The target, a bacterial acetyltransferase (ribosomal protein N-acetylase): MKVLFQTERIICREFELNDLQFFADYRALPDVAKYQSWSEYCYQDALSLFEEMQRVPFGAVGHWFQLAITTKTDSKVEASQLLGDLAVHFIDDEQIEIGFTFAPDFQGQGFASEAVLGLLTYLFTQLKPHRVIATTDAENVPSWLLLERVGFRREAHFIENVFFKGAWGSEFQYAMLASEWRPCVG

The starting design, a 67-residue minibinder: RGFADHPNNELLKAFTSEDGKMYIEYARFKNSGRYIIFIDYIEEDILDIRFFKSLDSLIKFLDKLLQ

Here is the predicted structure of the unmutated complex.
């Protein structure tokens, strides 16, 4: 198990086999799947993703990686709680795309903002890409509000650019340059 | 090395704890008045990242951390 970073309340680490059932469970929930490429999600889908991630080292250009976001625990016998995941796509040596998905029980508590802010800090200070992007469905208001709160700038509004679950949908694309990275002042 | 190294940061201090277990850097964000601390737990290879709205709150956290 490799920890990338931790913050006040959370740990960001590589996925483990024991994460996959809960991960698949929250991805399958209708409210979580609403703006995602899947309609149904099962353990085998999570296992396939996990095995795919194991085939290349973290940071490999052209690949997506899912990172587990968990609570911290003071007890060596108590398991930490999986809260959600961050997605990282190494587009090229200088550009990274990110995403995030949190289980409904752990939404509205600031965990996603804390995780994304920690991820941006890790990326811009340790890996030092030129630019980070995030794309979200234009109707996914909580997601793009989060992106704006952590300091992303909206660069594009793609009107009816994706055929998605039986209808044409629109996307917002957000970006942050290394020179623009700073803490959200709120 | 250089955990806080970024054009938007003003490094305030970098040091290793007396017990040798933590390497710490903290910095002020230029133009925002916010603060960041990086704590490298050396043996565990874990990077802890925290944000503060004031230097006073950062120093209180740091004093507690180093007890």
């Amino acid at each position: 198990m490799k920890v990338l970073f931790q913050t006040e309340r959370i740990i960001c680490r590589e996925f483990e086999l024991n994460d996959l059932q809960f991960f698949a469970d929250y991805r399958a929930l209708p409210d979580v799947a609403k703006y995602q490429s899947w309609s149904e999600y099962c353990y085998q889908d999570a296992l396939s993703l996990f095995e795919e991630m194991q085939r290349v080292p973290f940071g490999a250009v052209g690949h997506w990686f899912q990172l587990a976001i968990t609570t911290k625990t003071d007890s060596k016998v108590e398991a930490s709680q999986l809260l959600g995941d961050l997605a990282v796509h190494f587009i090229d040596d200088e550009q990274i795309e990110i995403g995030f998905t949190f289980a409904p029980d752990f939404q509205g508590q600031g965990f996603a903002s804390e995780a994304v802010l920690g991820l941006l800090t890790y990326l811009f200070t340790q890996l030092k890409p030129h630019r980070v992007i995030a794309t979200t469905d234009a109707e996914n208001v909580p997601s793009w509000l989060l992106l704006e709160r952590v300091g992303f700038r909206r660069e594009a509004h793609f009107i009816e650019n994706v055929f998605f679950k039986g209808a044409w949908g629109s996307e917002f694309q957000y970006a942050m340059l290394a020179s623009e990275w700073r803490p959200c002042v709120g | 090395r250089g955990f806080a190294d970024h054009p938007n940061n003003e490094l305030l201090k970098a040091f290793t704890s007396e017990d040798g277990k933590m390497y710490i850097e903290y910095a002020r964000f230029k133009n925002s008045g916010r603060y960041i601390i990086f704590i490298d737990y050396i043996e565990e290879d874990i990077l802890d990242i925290r944000f503060f709205k004031s230097l006073d709150s950062l120093i209180k956290f740091l004093d507690k951390l180093l007890q």

The site combined a strand edge, a helix face and the target's C-terminal tail. Binder Leu47 and Ile49, on strand 4, paired backbone to backbone with target Gln6, while binder Phe38 and Phe51 lay against the helix around target Thr121. The binder's N-terminal loop reached target Gln126, Lys128 and the tail around Trp181. All structures and binding changes here were computed from modelled interfaces, and none was measured.

## Variant 1: D5T, I49T

With D5T and I49T, predicted binding was greatly reduced. Binder Asp5 had formed a salt bridge with target Lys128, and binder Ile49 had rested against target Phe5 and Thr121. Threonine offers neither the charge nor as much hydrophobic surface, so either mutation could have been responsible. The variant could not be placed reliably, and the start remained the running best.

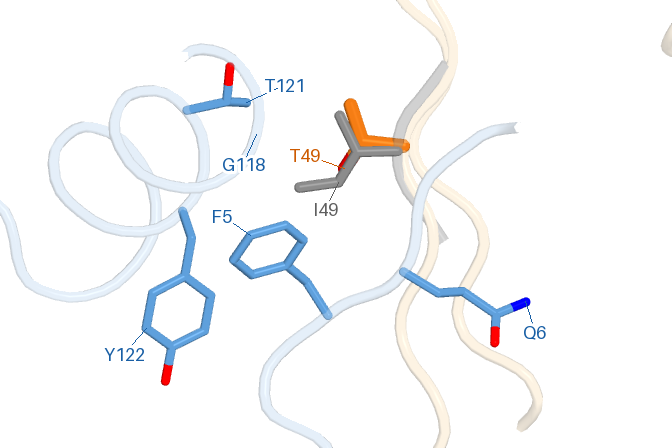
I49T with the variant laid onto the earlier pose, showing the old side chain in gray, the new in orange, and target Phe5, Gln6 and Thr121 in blue. The close-ups each come from a single predicted structure, whose polar contacts are dashed; the text goes by what most predictions agree on, which may be fewer bonds.

## Variant 2: S32A

S32A improved predicted binding and became the running best. Neither serine nor alanine at this binder loop position made lasting contact with the target, so the contacts did not explain the gain.

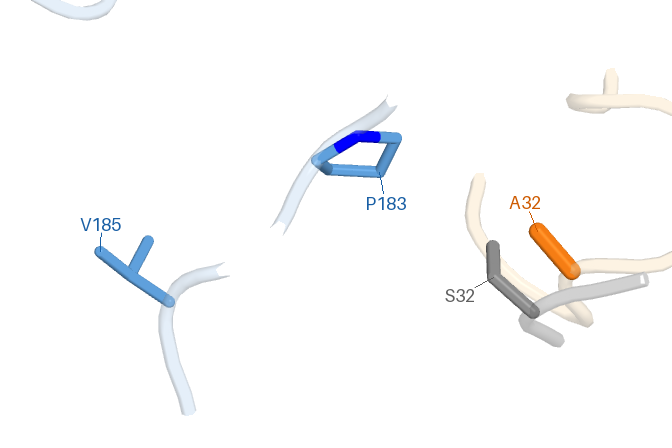
S32A with target Pro183 and Val185.

## Variant 3: D5N, R34M

Computed binding went down sharply with D5N and R34M. Binder Asn5 lost the salt bridge and backbone hydrogen bond to target Lys128. On strand 3, binder Met34 kept arginine's contact with target Pro183 and added Val185. A loosened loop may have outweighed that extra packing, although the mutations were not separated.

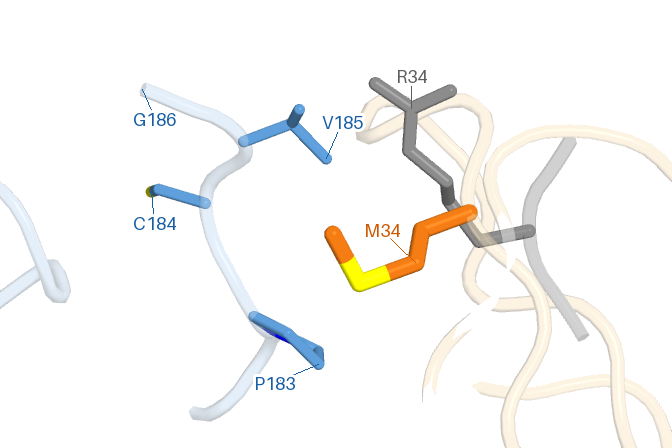
R34M with target Pro183 and Val185.

## Variant 4: R34M, D40F

Pairing R34M with D40F greatly improved predicted binding, and both were carried forward. Binder Met34 lay against target Pro183 as arginine had, while binder position 40, on the same strand, had no persistent target contact before or after. Elsewhere, binder Asn8 gained a hydrogen bond to the backbone of target Ala178. These modest changes hardly explained so large a gain, and neither mutation could be credited alone.

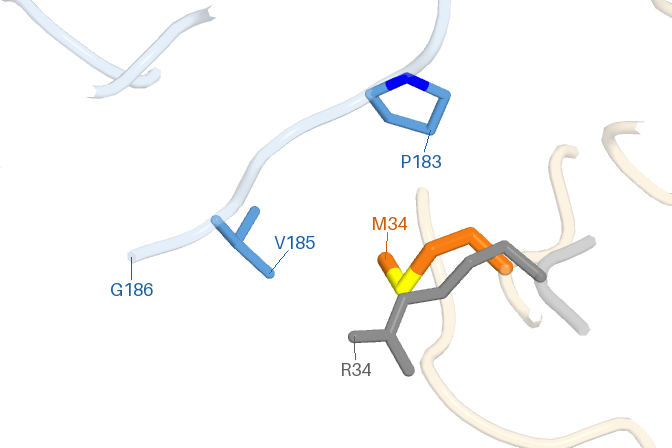
R34M with target Pro183, Val185 and Gly186.

## Variant 5: D5N, D48E

D5N with D48E reduced predicted binding. Binder Asn5 kept the backbone hydrogen bond to target Lys128 but, being neutral, lost the salt bridge. On strand 4, binder Glu48 preserved aspartate's hydrogen bond to target Gln6 and salt bridge to Lys72. Binder Asn8 also let go of target Ala178, and binder Arg50 of target Thr7, so the cost may have been spread across the interface.

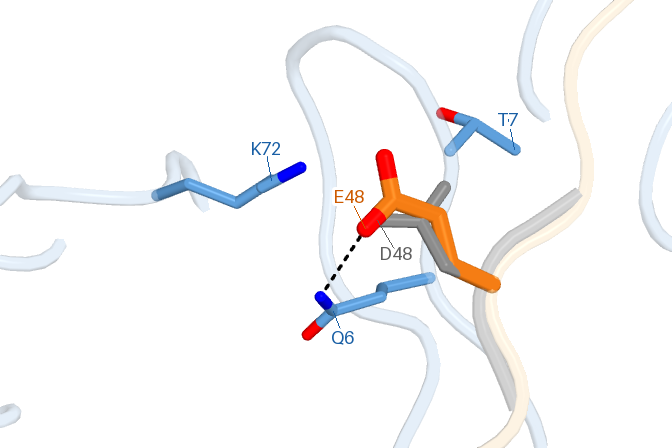
D48E with target Gln6, Thr7 and Lys72.

## Variant 6: P7E, D48E

Computed binding went down when P7E accompanied D48E. In the binder loop, Glu7 reached target Ser179, where proline had made no regular contact, and binder Glu48 still held target Gln6 and Lys72. Again, binder Asn8 and Arg50 lost their respective contacts with target Ala178 and Thr7. The new contact apparently did not compensate.

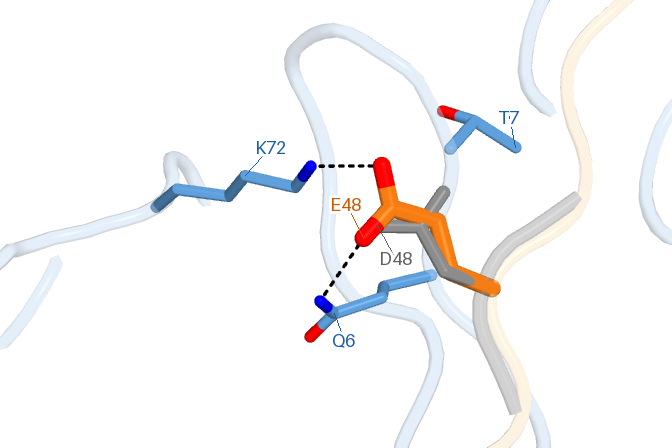
D48E alongside target Gln6, Thr7 and Lys72.

## Variant 7: D5N, P7E

Together, D5N and P7E strongly reduced predicted binding. Binder Asn5 disengaged from target Lys128, and binder Glu7 only grazed target Ser179. Binder Phe3 lost its hydrogen bond to target Gln126, while binder His6 and Phe51 left target Phe124 and Thr121, respectively. Despite some new packing elsewhere, removing both a charge and a rigid proline seemed to have unsettled the loop.

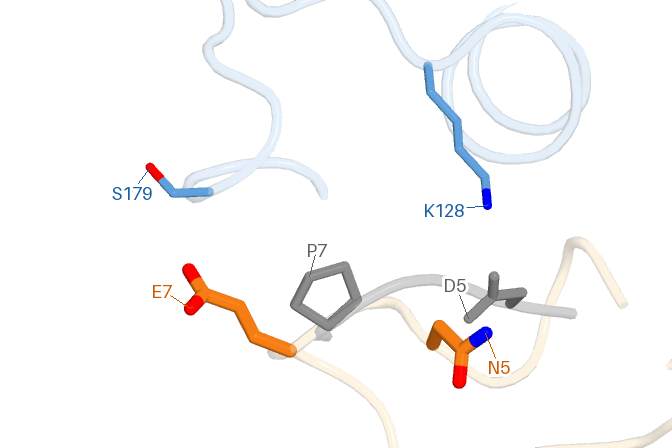
D5N and P7E with target Lys128 and Ser179.

## Variant 8: P7E

On its own, P7E reduced predicted binding. Binder Glu7 gained contact with target Ser179, but binder Asn8 lost its hydrogen bond to target Ala178. Proline restricts the backbone, so it may have positioned its neighbours without needing a target contact itself. The steeper fall in variant 7 suggested that D5N had added a cost in that background.

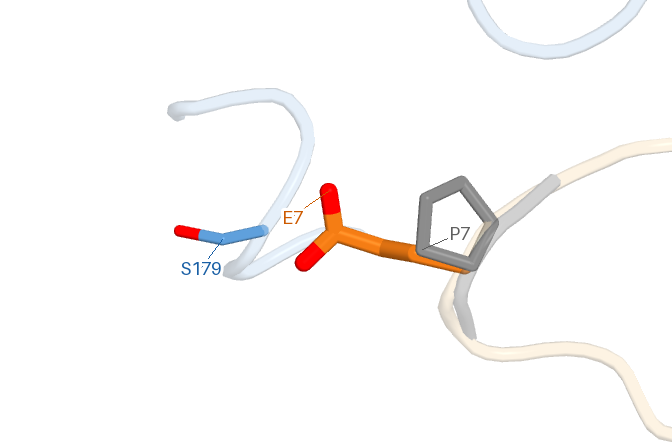
P7E with target Ser179.

## Variant 9: H6S, K13E

H6S and K13E sent computed binding far down. Binder His6 had nestled against target Phe124 and Trp181 and hydrogen-bonded to the Ala178 backbone, whereas serine merely brushed Trp181. The loop's bonds to target Gln126 and Lys128 also disappeared, although new packing formed elsewhere. Binder position 13, on strand 1, engaged the target in neither form. Losing the histidine ring was a plausible cause, but the charge reversal could have contributed.

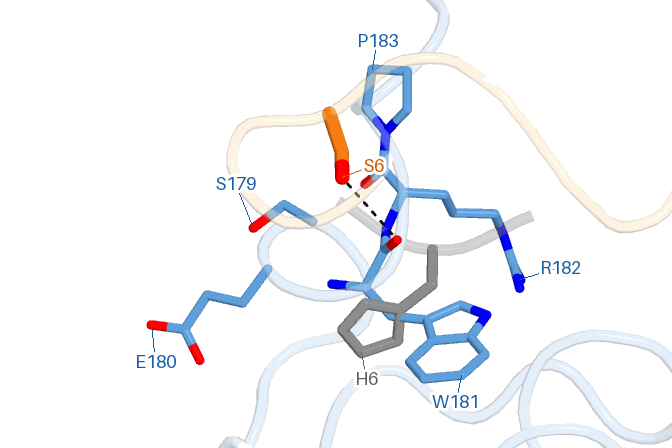
H6S with the old binder laid onto the new pose, showing target Ser179 through Pro183.

## Variant 10: D5N, N9L

Predicted binding improved with D5N and N9L, making this the running best. On binder strand 1, Asn9 had only skimmed target Thr125 and Trp181, while leucine settled against Trp181. Binder Asn5 gave up the salt bridge but still hydrogen-bonded to target Lys128 and lay against it. Binder Asn8 lost target Ala178, and binder Phe51 left target Leu117 and Thr121. Leucine suits a broad aromatic surface and may have offset these losses, though it was never tested alone.

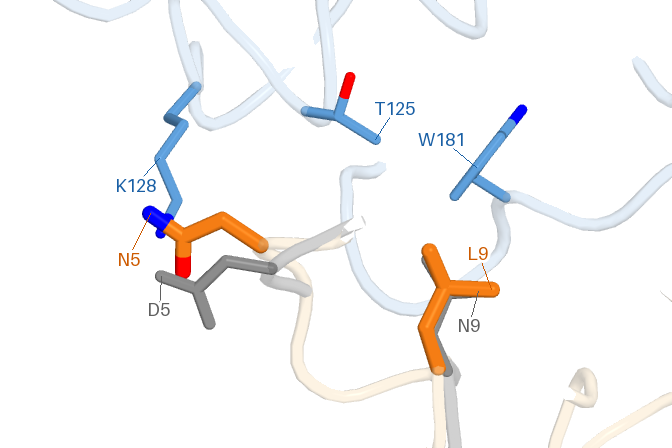
D5N and N9L with target Thr125, Lys128 and Trp181.

## Variant 11: N5D, D48E

N5D with D48E left predicted binding essentially unchanged, so neither was kept. Binder Asp5 restored the salt bridge to target Lys128. Binder Glu48 retained target Gln6 and Lys72 and picked up Thr7, which binder Arg50 lost. The mutations may have cancelled out, or each may have mattered little here.

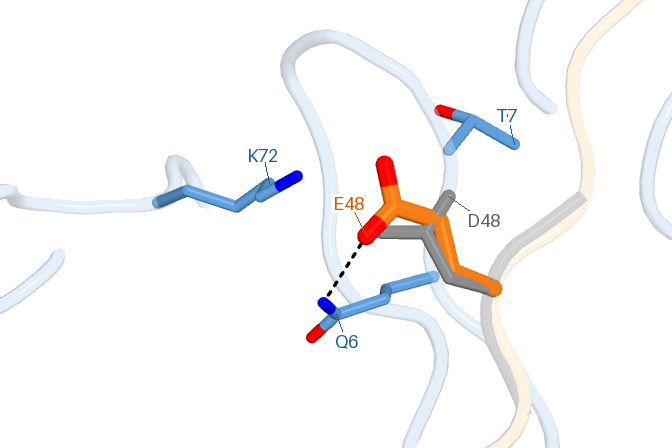
D48E shown with target Gln6, Thr7 and Lys72.

## Variant 12: F3M, E44L

F3M plus E44L brought computed binding down. Binder Met3 kept the hydrogen bond to target Gln126, which used the backbone, and binder loop position 44 had no stable target contact either way. Binder Ala32 lost a contact it had by then acquired with target Arg182, while binder Leu47 gained one with target Gln126. Contacts at the mutated positions did not account for the decline.

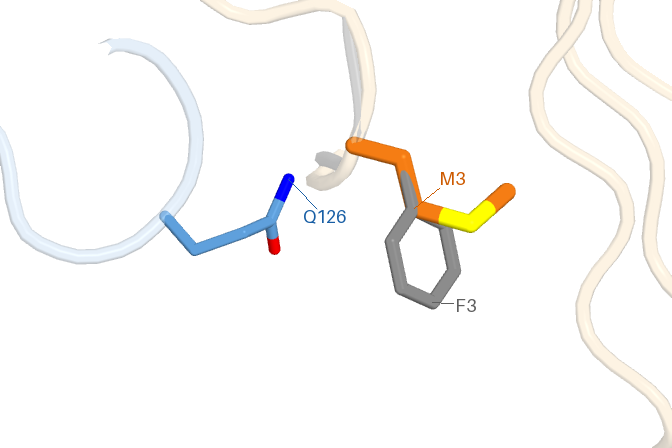
F3M with target Gln126.

## Variant 13: N5K, I36V

Predicted binding was reduced by N5K and I36V. Binder Lys5 held target Lys128 only through a backbone hydrogen bond, without asparagine's packing. On strand 3, the shorter binder Val36 lost isoleucine's faint contact with target Thr121, although binder Phe51 returned to target Leu117 and Thr121. Repulsion between the lysines or poorer packing around valine could have explained the result.

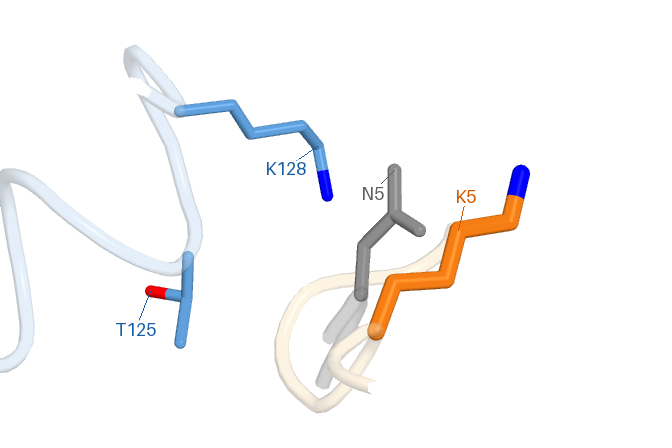
N5K with target Thr125 and Lys128.

## Variant 14: F51N

With F51N, computed binding went down. In the running best, binder Phe51 on strand 4 leaned on target Pro183. Asparagine found no lasting partner, and binder Ala32 also lost target Arg182. Aromatic rings sit well against proline, and a small polar amide probably could not replace that surface.

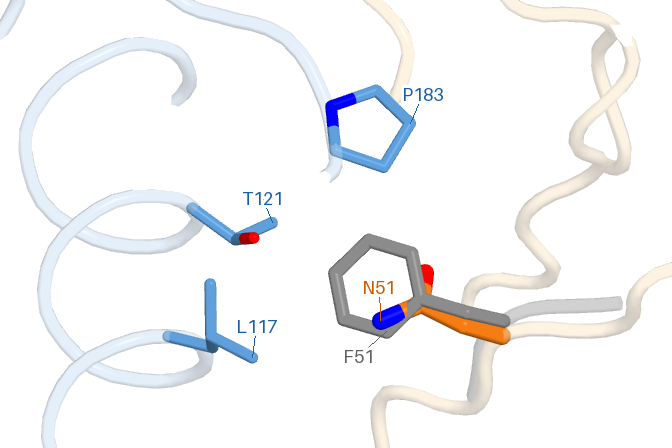
F51N with target Leu117, Thr121 and Pro183.

## Variant 15: D48H

D48H reduced predicted binding. Binder His48 touched target Gln6 and Thr7, but aspartate's hydrogen bond to Gln6 was gone, and the salt bridge with target Lys72 became a hydrogen bond. Binder Arg50 also lost target Thr7. Since glutamate had preserved both polar interactions, an acid appeared to fit this spot better.

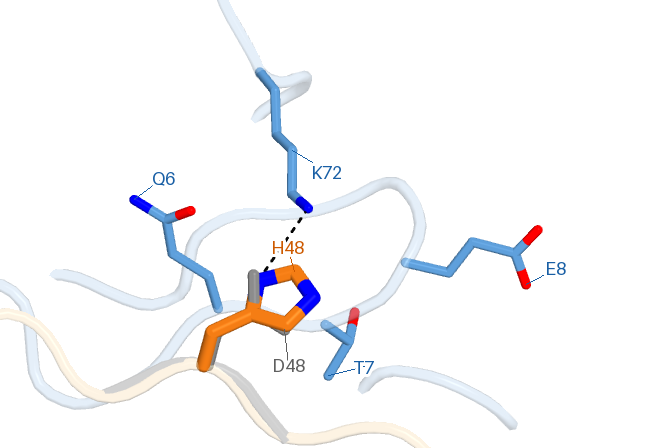
D48H with target Gln6, Thr7, Glu8 and Lys72.

## Variant 16: L47Y, D48G

Computed binding dropped steeply with L47Y and D48G. Binder Leu47 had paired with the backbone of target Gln6, and binder Asp48 had engaged target Gln6 and Lys72. No dependable arrangement emerged for the variant. Glycine removes the acid and favors strands poorly, while tyrosine adds bulk, so either might have disrupted the pairing.

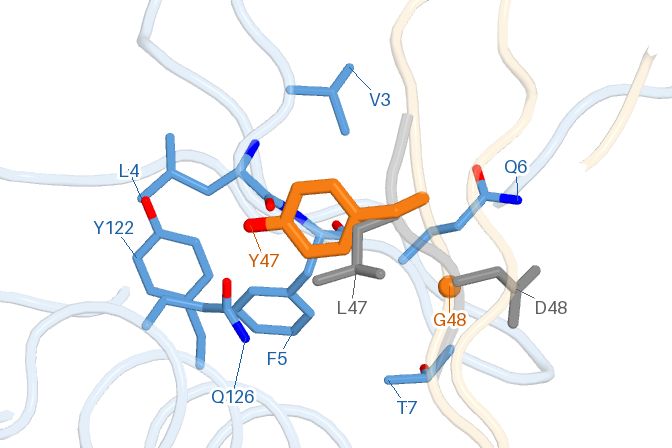
L47Y and D48G with the variant laid onto the earlier pose, showing target Phe5, Gln6, Tyr122 and Gln126.

## The resulting design

Variant 10 was the overall best, with a confidently modelled interface. It carried D5N, N9L, S32A, R34M and D40F, and its predicted binding was greatly improved over the start.

Its sequence: RGFANHPNLELLKAFTSEDGKMYIEYARFKNAGMYIIFIFYIEEDILDIRFFKSLDSLIKFLDKLLQ

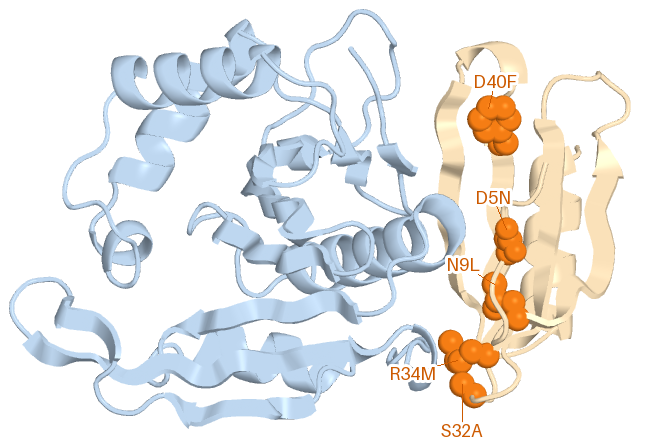
The whole final complex, with the target pale blue, the binder pale orange and side chains that differ from the start as orange spheres.

Along the target's strand edge, the predictions favored backbone pairing of binder Leu47 and Ile49 with target Gln6, a hydrophobic side chain at 49 against target Phe5 and Thr121, and an acid at 48 facing target Lys72. Glutamate showed no advantage over aspartate there.

Around the target's tail, they favored rings and nonpolar side chains: binder His6, Leu9 and Phe29 against target Trp181, and binder Met34 and Phe51 against target Pro183. Of these, only Phe51 was tested alone, and Phe29 was never varied. Binder Pro7 and Ala32 were also preferred, possibly for loop shape, while Phe40 came along with Met34 and had no clear interface role. At binder position 5, facing target Lys128, aspartate was accommodated, whereas asparagine was part of an improvement only alongside Leu9.

The modelled results argued against glutamate at binder position 7, histidine at 48 and asparagine at 51. With the caution due to paired mutations, they also discouraged placing a positive charge beside target Lys128, shrinking binder His6, or putting glycine at 48 or threonine at 49 in the pairing strand.